# Reshaping a nanobody against an actinomycete sulfurtransferase

A tryptophan, set in a helix among valines, prolines and glutamates, is the most distinctive residue of this site on a sulfurtransferase from Actinomycetes. The binder was a 125-residue nanobody. All structures and binding outcomes here were computed, and none was measured.

Target sequence: MGADALERVAVVVDARAPERFRGEAEPVDPVAGHVPGAVNVDTARNLDNHGHFRGAAELRELYAGVGATEGADVAAYCGSGVTATHDILAMEVAGIHSALFASSWSGWVADPEHPVERG

Starting nanobody: QVQLVETGGGLVQTGGSLRLSCKASGRTSRIYKMGWFRQAPGKERDFVAKISVYRGTTTYADSVKGRFTISRDNASNMVYLLMNNLKPEDTAVYYCAALHMFSSRPFSPDSASYWGQGTQVTVSS

This is the structural model for those sequences.
Amino acid sequence: MGADALERVAVVVDARAPERFRGEAEPVDPVAGHVPGAVNVDTARNLDNHGHFRGAAELRELYAGVGATEGADVAAYCGSGVTATHDILAMEVAGIHSALFASSWSGWVADPEHPVERG
Amino acid sequence: QVQLVETGGGLVQTGGSLRLSCKASGRTSRIYKMGWFRQAPGKERDFVAKISVYRGTTTYADSVKGRFTISRDNASNMVYLLMNNLKPEDTAVYYCAALHMFSSRPFSPDSASYWGQGTQVTVSS
Repeated sequence: MGADALERVAVVVDARAPERFRGEAEPVDPVAGHVPGAVNVDTARNLDNHGHFRGAAELRELYAGVGATEGADVAAYCGSGVTATHDILAMEVAGIHSALFASSWSGWVADPEHPVERG
Repeated sequence: QVQLVETGGGLVQTGGSLRLSCKASGRTSRIYKMGWFRQAPGKERDFVAKISVYRGTTTYADSVKGRFTISRDNASNMVYLLMNNLKPEDTAVYYCAALHMFSSRPFSPDSASYWGQGTQVTVSS
């Protein structure tokens, strides 16, 4: 999905650890925080007690809780664009189509005019 | 999802001043640049000025530097263009435009995310 198509996205999912999302820790990039309006679903939340993906119904409920539902325009990102595919796969299991914001947090903060949210 | 509405256009004599206003409404939280373009009859739409929503950084076309001032009121989602020392060549339809924060393209007539309807500015000699 190209960057212009992301303009239509209603729900932006941040796949990183909550500490990075809130801006409490940022070991990689010069700016801490998240994309304004993003919601956080750490990839660990896709997994059950045994390290397997949760079932489709469980994942559907998890993502619906943050507004990511079938038919919604959803994108996911992480630090550098690799780990976000875990959330995208989980959403596919749940019947939710989503796209990768490949440049992710690193790409976002490379432009100093991009806004940042914390908390 | 975002609507832009311009006001403040009109007829003015050479050397005069006008202030254009642009009200943004709807899902404005994802806009990170706003600004103005203008289109004279028979010409392409040209850049006039832009302002960064987050940092307030302003940029102007060379033809308007020193005469025009862009500003923004974050509380009201208003962007203004104060046009001083107007000249006949400033005559055009002025369009408010905004860029979505996910856009990777420059702020240009081909890549702005949202447009207003335009307001006519006519500078008489």

Numbering runs sequentially along each chain and follows no antibody scheme. Every replacement was made in the nanobody, on the best design up to that point, which I call the current lead.

## The CDR1 and CDR3 loops

Round 1 combined Y32T, H100Y and S103H, which on this prediction would make binding weaker. Neither the starting nanobody nor the variant could be placed reliably on the target, so there were no contacts to explain the drop.

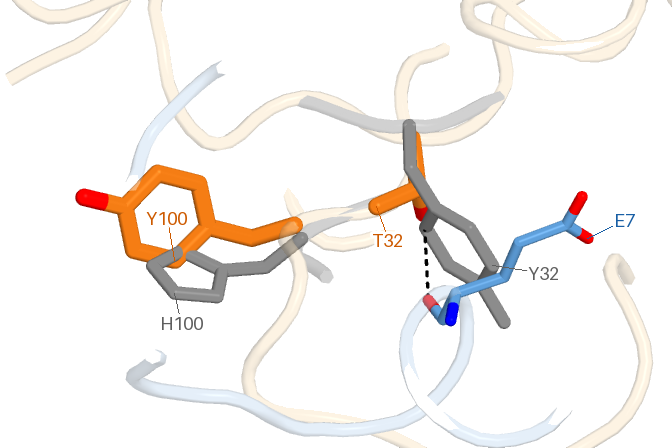
Y32T and H100Y near target Glu7, with the old binder laid onto the new pose; in the close-ups, old side chains are gray, new ones orange and target residues blue. Each close-up shows one of several predicted models, with close polar atoms joined by dashes; some don't hold up in repeat predictions, and the text doesn't count them.

Round 2 tried H100N alone, and with it the binder was predicted to bind less avidly. A smaller amide replaced the imidazole ring in CDR3, but the pose remained uncertain and offered no explanation. The starting design stayed the current lead.

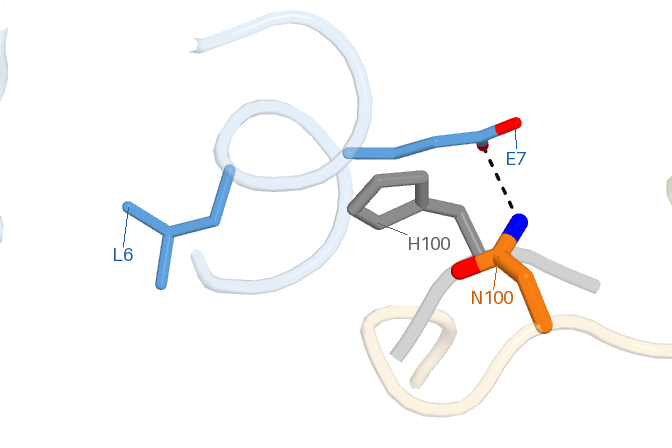
H100N with target Leu6 and Glu7.

Round 3 paired S29K with Y32L, and per the model this probably boosted affinity. A credible pose appeared, in which the binder's Lys29 formed a salt bridge with target Glu117 and its Leu32 rested against target His114. Lysine offers reach and positive charge that serine lacks, while leucine provides a compact nonpolar surface. Either or both could have helped, and the pair went forward in the current lead.

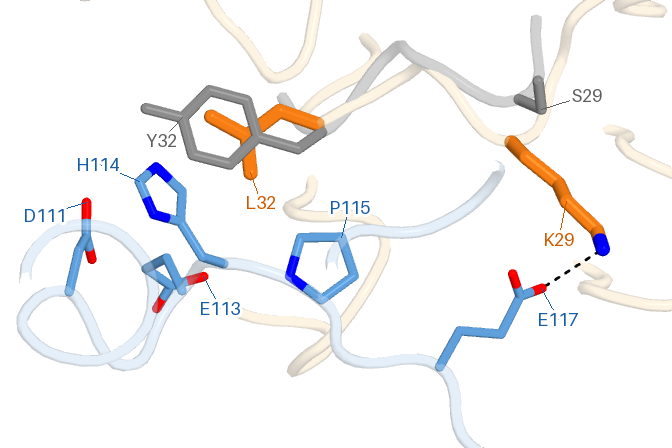
S29K and Y32L with target Asp111, Glu113, His114, Pro115 and Glu117.

## The hydrophobic patch and its neighboring loops

Round 4's variant, Y54R with F102I, was predicted to bind far less tightly than the current lead. In CDR2, Tyr54 had lain against target His114 and Pro115. In CDR3, Phe102 had nestled among the target's Leu6, Val12, Val35, Phe101 and Trp108, a hydrophobic patch well suited to a phenyl ring. The variant had no dependable pose, perhaps because branched isoleucine fitted that patch poorly, though the arginine could also have been responsible.

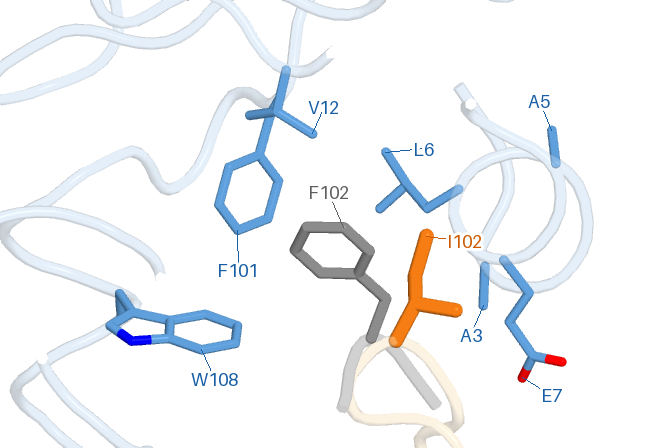
F102I, with the variant laid onto the earlier design's pose, among target Ala3, Ala5, Leu6, Glu7, Val12, Phe101 and Trp108.

Round 5 brought L32R, M101N and F102M, which were expected to weaken binding sharply. The binder's Leu32 had touched target His114, its Met101 had leaned on target Trp108, and its Phe102 had occupied the patch. The docking became unreliable, plausibly because two nonpolar side chains turned polar just as the ring gave way to a flexible chain.

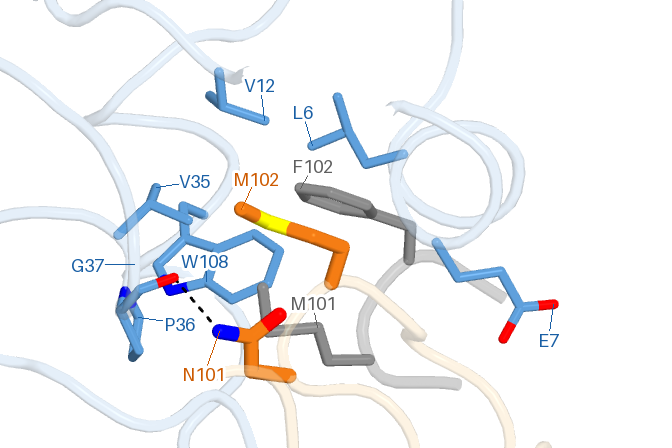
F102M and M101N with target Leu6, Glu7, Val12, Val35, Pro36, Gly37 and Trp108.

Round 6 tested S52D, Y54D and R55L; if these were made, predicted binding would probably be badly compromised. The binder's Ser52 had hydrogen-bonded to target Glu113, its Arg55 had lain along that same glutamate, and its Tyr54 had covered target His114 and Pro115. No convincing pose survived. Adding two carboxylates and removing a positive charge beside a glutamate suggests repulsion.

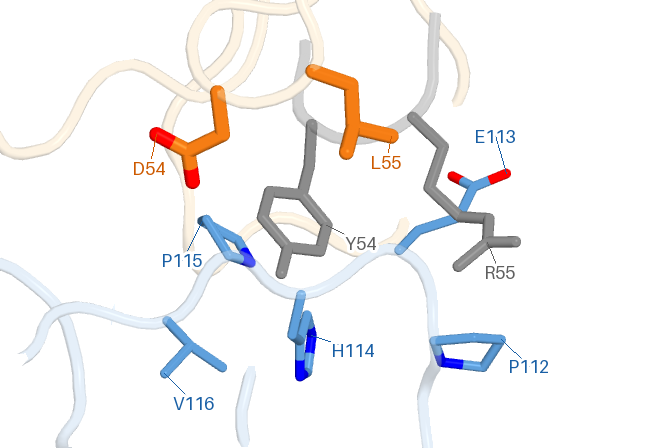
Y54D and R55L beside the target stretch from Pro112 to Val116.

Round 7 combined R30S and F102M, which on this prediction would make binding much weaker. Arg30 in CDR1 had hydrogen-bonded to the backbone of target Val9 and Ala10, a reach serine would struggle to match. The binder also gave up its ring in the hydrophobic patch, so the loss of a defined pose had two possible causes.

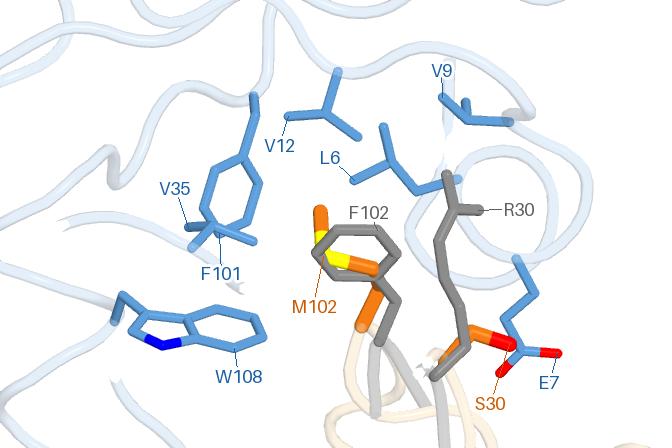
F102M and R30S with target Leu6, Glu7, Val9, Val12, Val35, Phe101 and Trp108.

Round 8 made only M101E, and with it the binder was expected to bind far less avidly. The binder's Met101 had sat against target Trp108, and with glutamate there the model could no longer settle the complex. This replacement alone was enough, probably because covering a tryptophan with a carboxylate costs hydration and returns little.

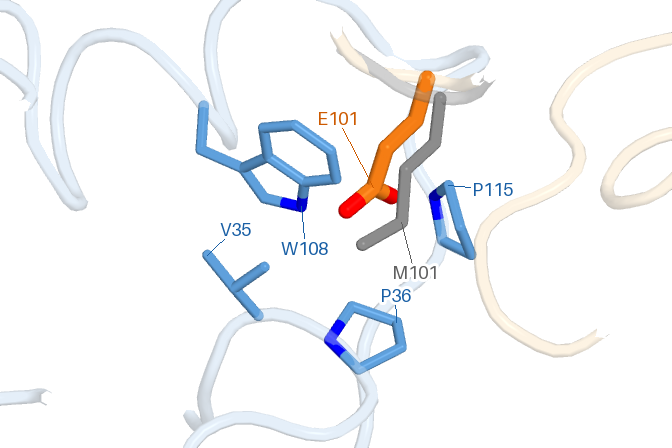
M101E, with the variant laid onto the earlier design's pose, near target Val35, Pro36, Trp108 and Pro115.

Round 9 tried R30S, F102L and S104R, which per the model probably lowered affinity a great deal. The binder's Ser104 had only grazed target Ala3, whereas its Arg30 had held the target backbone and its Phe102 had filled the patch. I suspect those last two positions mattered more to the lost pose, since leucine keeps the greasiness of phenylalanine but lacks its broad, flat face.

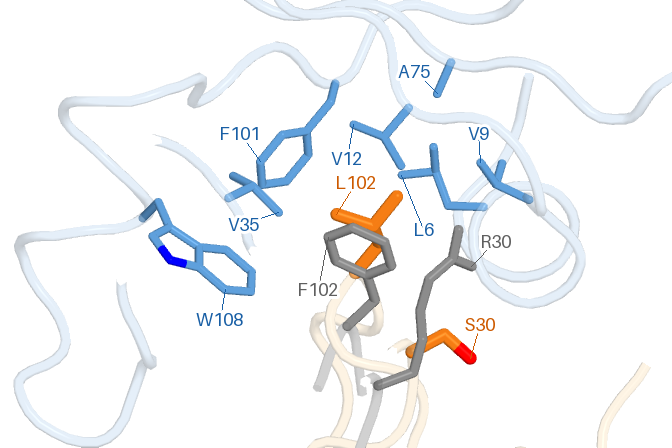
F102L and R30S with target Leu6, Val9, Val12, Val35, Ala75, Phe101 and Trp108.

## Around the N-terminal helix

Round 10 returned to H100N, and this variant was predicted to bind more tightly than the current lead. The binder's His100 had both touched target Glu7 and hydrogen-bonded to its backbone; Asn100 kept only the touch. Losing a hydrogen bond does not explain a gain. The same replacement had fared worse in round 2, before S29K and Y32L, so its value evidently depended on the background. It was carried forward.

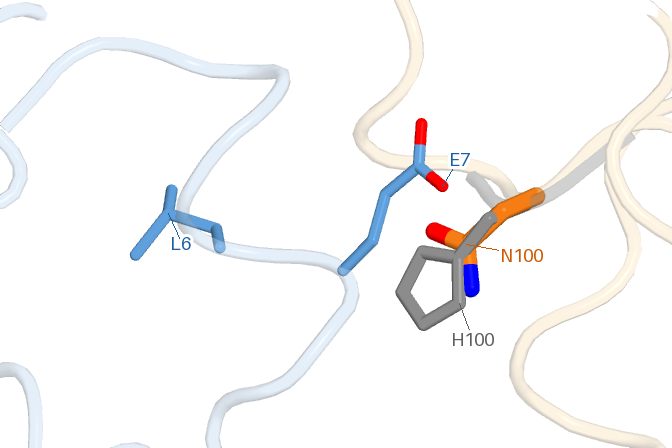
H100N beside target Leu6 and Glu7.

Round 11 introduced R30G, S52I and R105P, which were expected to weaken binding greatly. The binder's Arg30 had donated a hydrogen bond to the backbone of target Val9, its Ser52 had bonded to target Glu113, and its Arg105 had just brushed target Asp4. None of the new side chains could donate such a bond, and proline may also have distorted CDR3. The pose became uncertain.

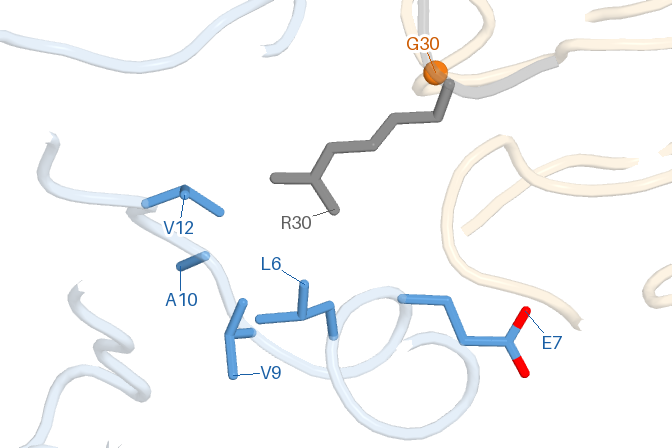
R30G with target Leu6, Glu7, Val9, Ala10 and Val12.

Round 12 paired Y54M with F102Y; with both in place, predicted binding would probably be severely compromised. The binder's Tyr54 had spanned target Glu113, His114 and Pro115, while its Phe102 had met target Leu6, Glu7, Val12, Val35 and Trp108. The variant could not be docked with confidence. Tyrosine may have pushed a hydroxyl into nonpolar surroundings, although the methionine's share was unknown.

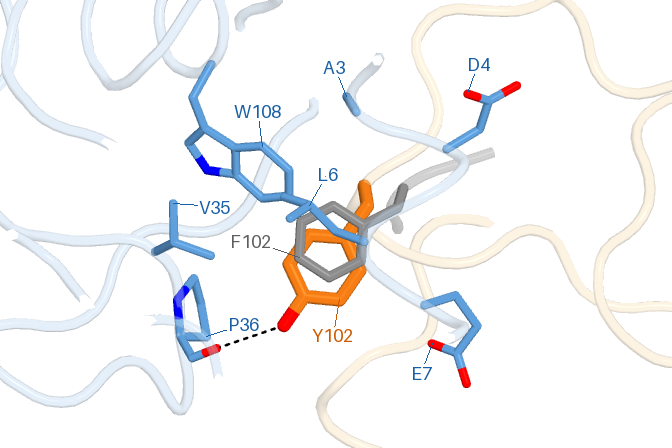
F102Y with target Ala3, Asp4, Leu6, Glu7, Val35, Pro36 and Trp108.

Round 13 combined F102N and R105Y, which on this prediction would make binding far weaker. The binder traded its ring in the patch for a small polar amide, and lost the positive charge that had hovered by target Asp4. Both changes looked ill matched to their surroundings, and no trustworthy pose remained.

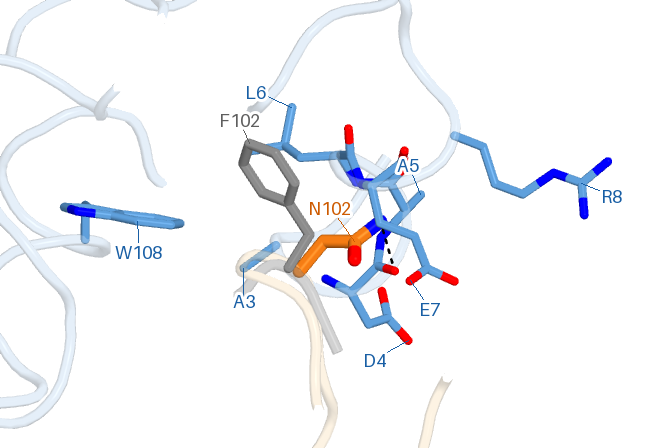
F102N with target residues Ala3 to Arg8 and Trp108.

## The acidic flanks and the Pro115 loop

Round 14 tested R30K, R55Y and R105K, with which the binder was predicted to bind much less avidly. Its Arg30 had hydrogen-bonded to the backbone of target Val9, and its Arg105 had skimmed target Asp4. Its Arg55 had lain over target Pro112 and Glu113, bonding to the proline's backbone. The pose was lost even though the lysines preserved two of the charges, so arginine's forked hydrogen-bonding group may have mattered, or R55Y alone may have done the damage.

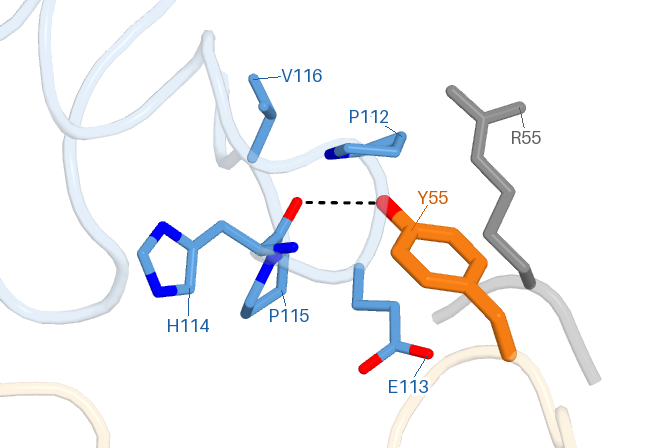
R55Y beside target Pro112, Glu113, His114, Pro115 and Val116.

Round 15 made S104N and R105T, which per the model probably cut affinity steeply. The binder's Ser104 had no consistent partner and its Arg105 only a fleeting contact with target Asp4, so the contacts hardly account for the lost pose. Longer-range attraction to the acidic helix, or the shape of CDR3, may have been involved.

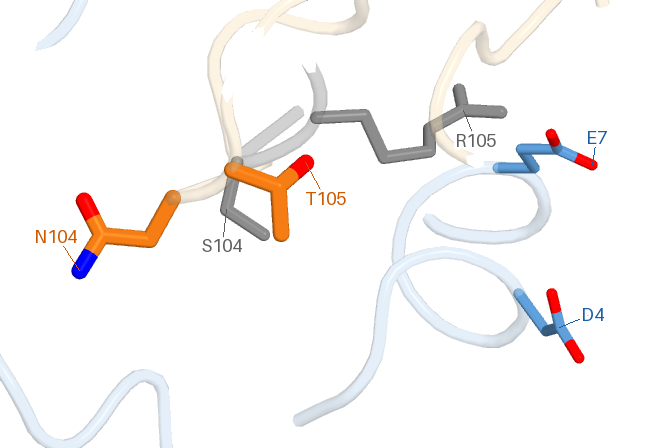
S104N and R105T with target Asp4 and Glu7.

Round 16's variant, carrying S52Q, F102Y and S113N, was predicted to bind far less tightly than the current lead. The binder's Ser52 had bonded to target Glu113, its Phe102 had sat in the patch, and its Ser113 had lightly touched target Glu7. As in round 12, a design with Tyr102 had no reliable pose, which strengthened the suspicion about the hydroxyl without isolating it.

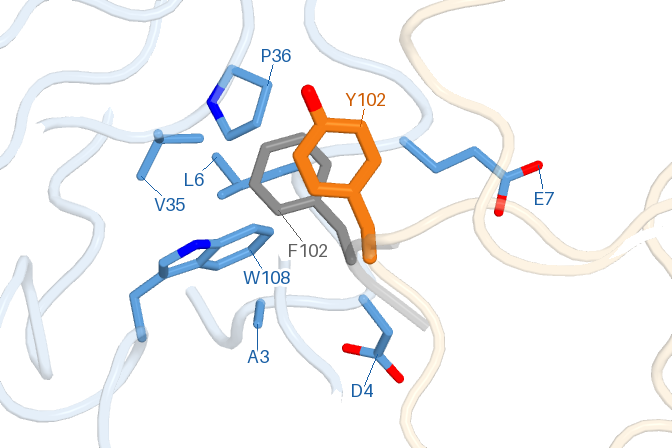
F102Y among target Ala3, Asp4, Leu6, Glu7, Val35, Pro36 and Trp108.

Round 17 brought R27H, Y54H and S104N, which were expected to weaken binding. The pose held, but the interface thinned. Arg27 in CDR1 had lain against target Ala10 and hydrogen-bonded to the backbone of Val9 and Ala10, while the shorter His27 found no lasting partner. The binder's His54 kept only target Pro115 from the tyrosine's contacts, and its Thr57 lost a hydrogen bond to target Glu113. Its Asn104 just grazed target Ala3; that the pose tolerated this pointed toward R105T as the larger problem in round 15.

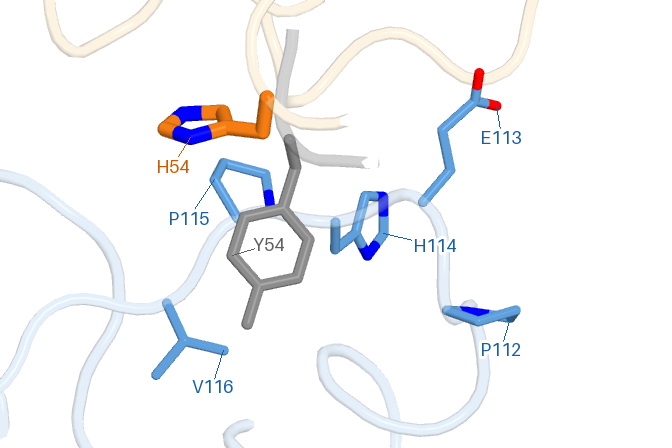
Y54H beside target Pro112, Glu113, His114, Pro115 and Val116.

Round 18 combined S52G, Y54A and S104R; if these were made, predicted binding would probably be improved. The binder's Gly52 gave up the hydrogen bond to target Glu113 and kept only a faint touch. Its Ala54 still met target Glu113 and Pro115 but no longer His114, its Arg55 lost the bond to the backbone of target Pro112, and its Arg104, like the serine before it, had no steady partner. These contacts do not explain the gain. Smaller side chains may have let CDR2 settle more comfortably, or the extra positive charge may have suited the acidic surface. All three replacements were kept.

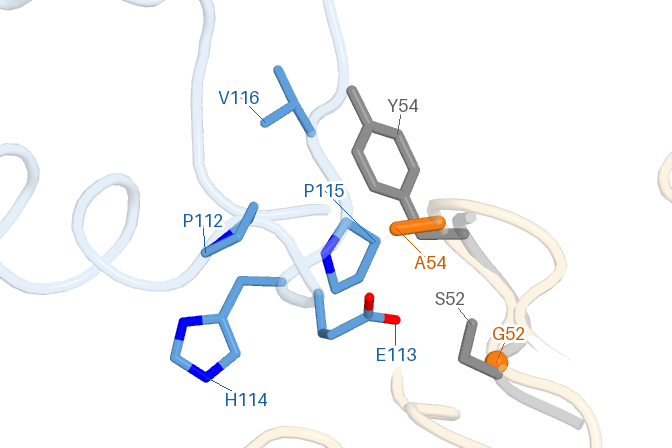
Y54A and S52G beside target Pro112, Glu113, His114, Pro115 and Val116.

## What the target wants from a binder

The round 18 design was the best overall, carrying S29K, Y32L, S52G, Y54A, H100N and S104R. It was predicted to bind far better than the start, with moderate confidence in the modelled interface.

Final nanobody: QVQLVETGGGLVQTGGSLRLSCKASGRTKRILKMGWFRQAPGKERDFVAKIGVARGTTTYADSVKGRFTISRDNASNMVYLLMNNLKPEDTAVYYCAALNMFSRRPFSPDSASYWGQGTQVTVSS

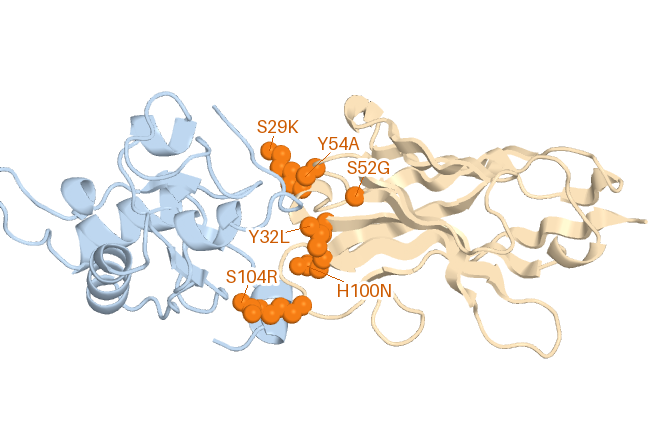
The whole final complex, with the target in pale blue, the binder in pale orange and side chains that differ from the start as orange spheres.

The predictions favor a nonpolar center. The binder's Phe102 sat among target Leu6, Glu7, Val12, Val35, Phe101 and Trp108, and its Met101 covered target Val35, Pro36 and Trp108. Every design that replaced Phe102 fared far worse, though always with other replacements alongside.

Around that center, they favor positive charges and hydrogen-bond donors. The binder's Lys29 paired with target Glu117, and its Arg105 ended up in salt bridges with target Asp4 and Glu7. Its Arg27 and Arg30 reached the backbone of target Ala10 and Val9, respectively. Target Glu7 also met the binder's Asn100 and hydrogen-bonded with its Ser103 and, through the backbone, its Gln1.

Against the target loop from Pro112 to Pro115, they favor compact residues: the binder's Leu32, Val53 and Ala54, with Gly52 nearby. The binder's Arg55 lay alongside, and its Thr57 bonded to target Glu113.

The clearest thing to avoid is a negative charge at binder position 101. On the weaker evidence of combined replacements, the predictions also disfavor replacing the binder's Phe102, placing acids opposite target Glu113, and removing the arginines that ring the interface.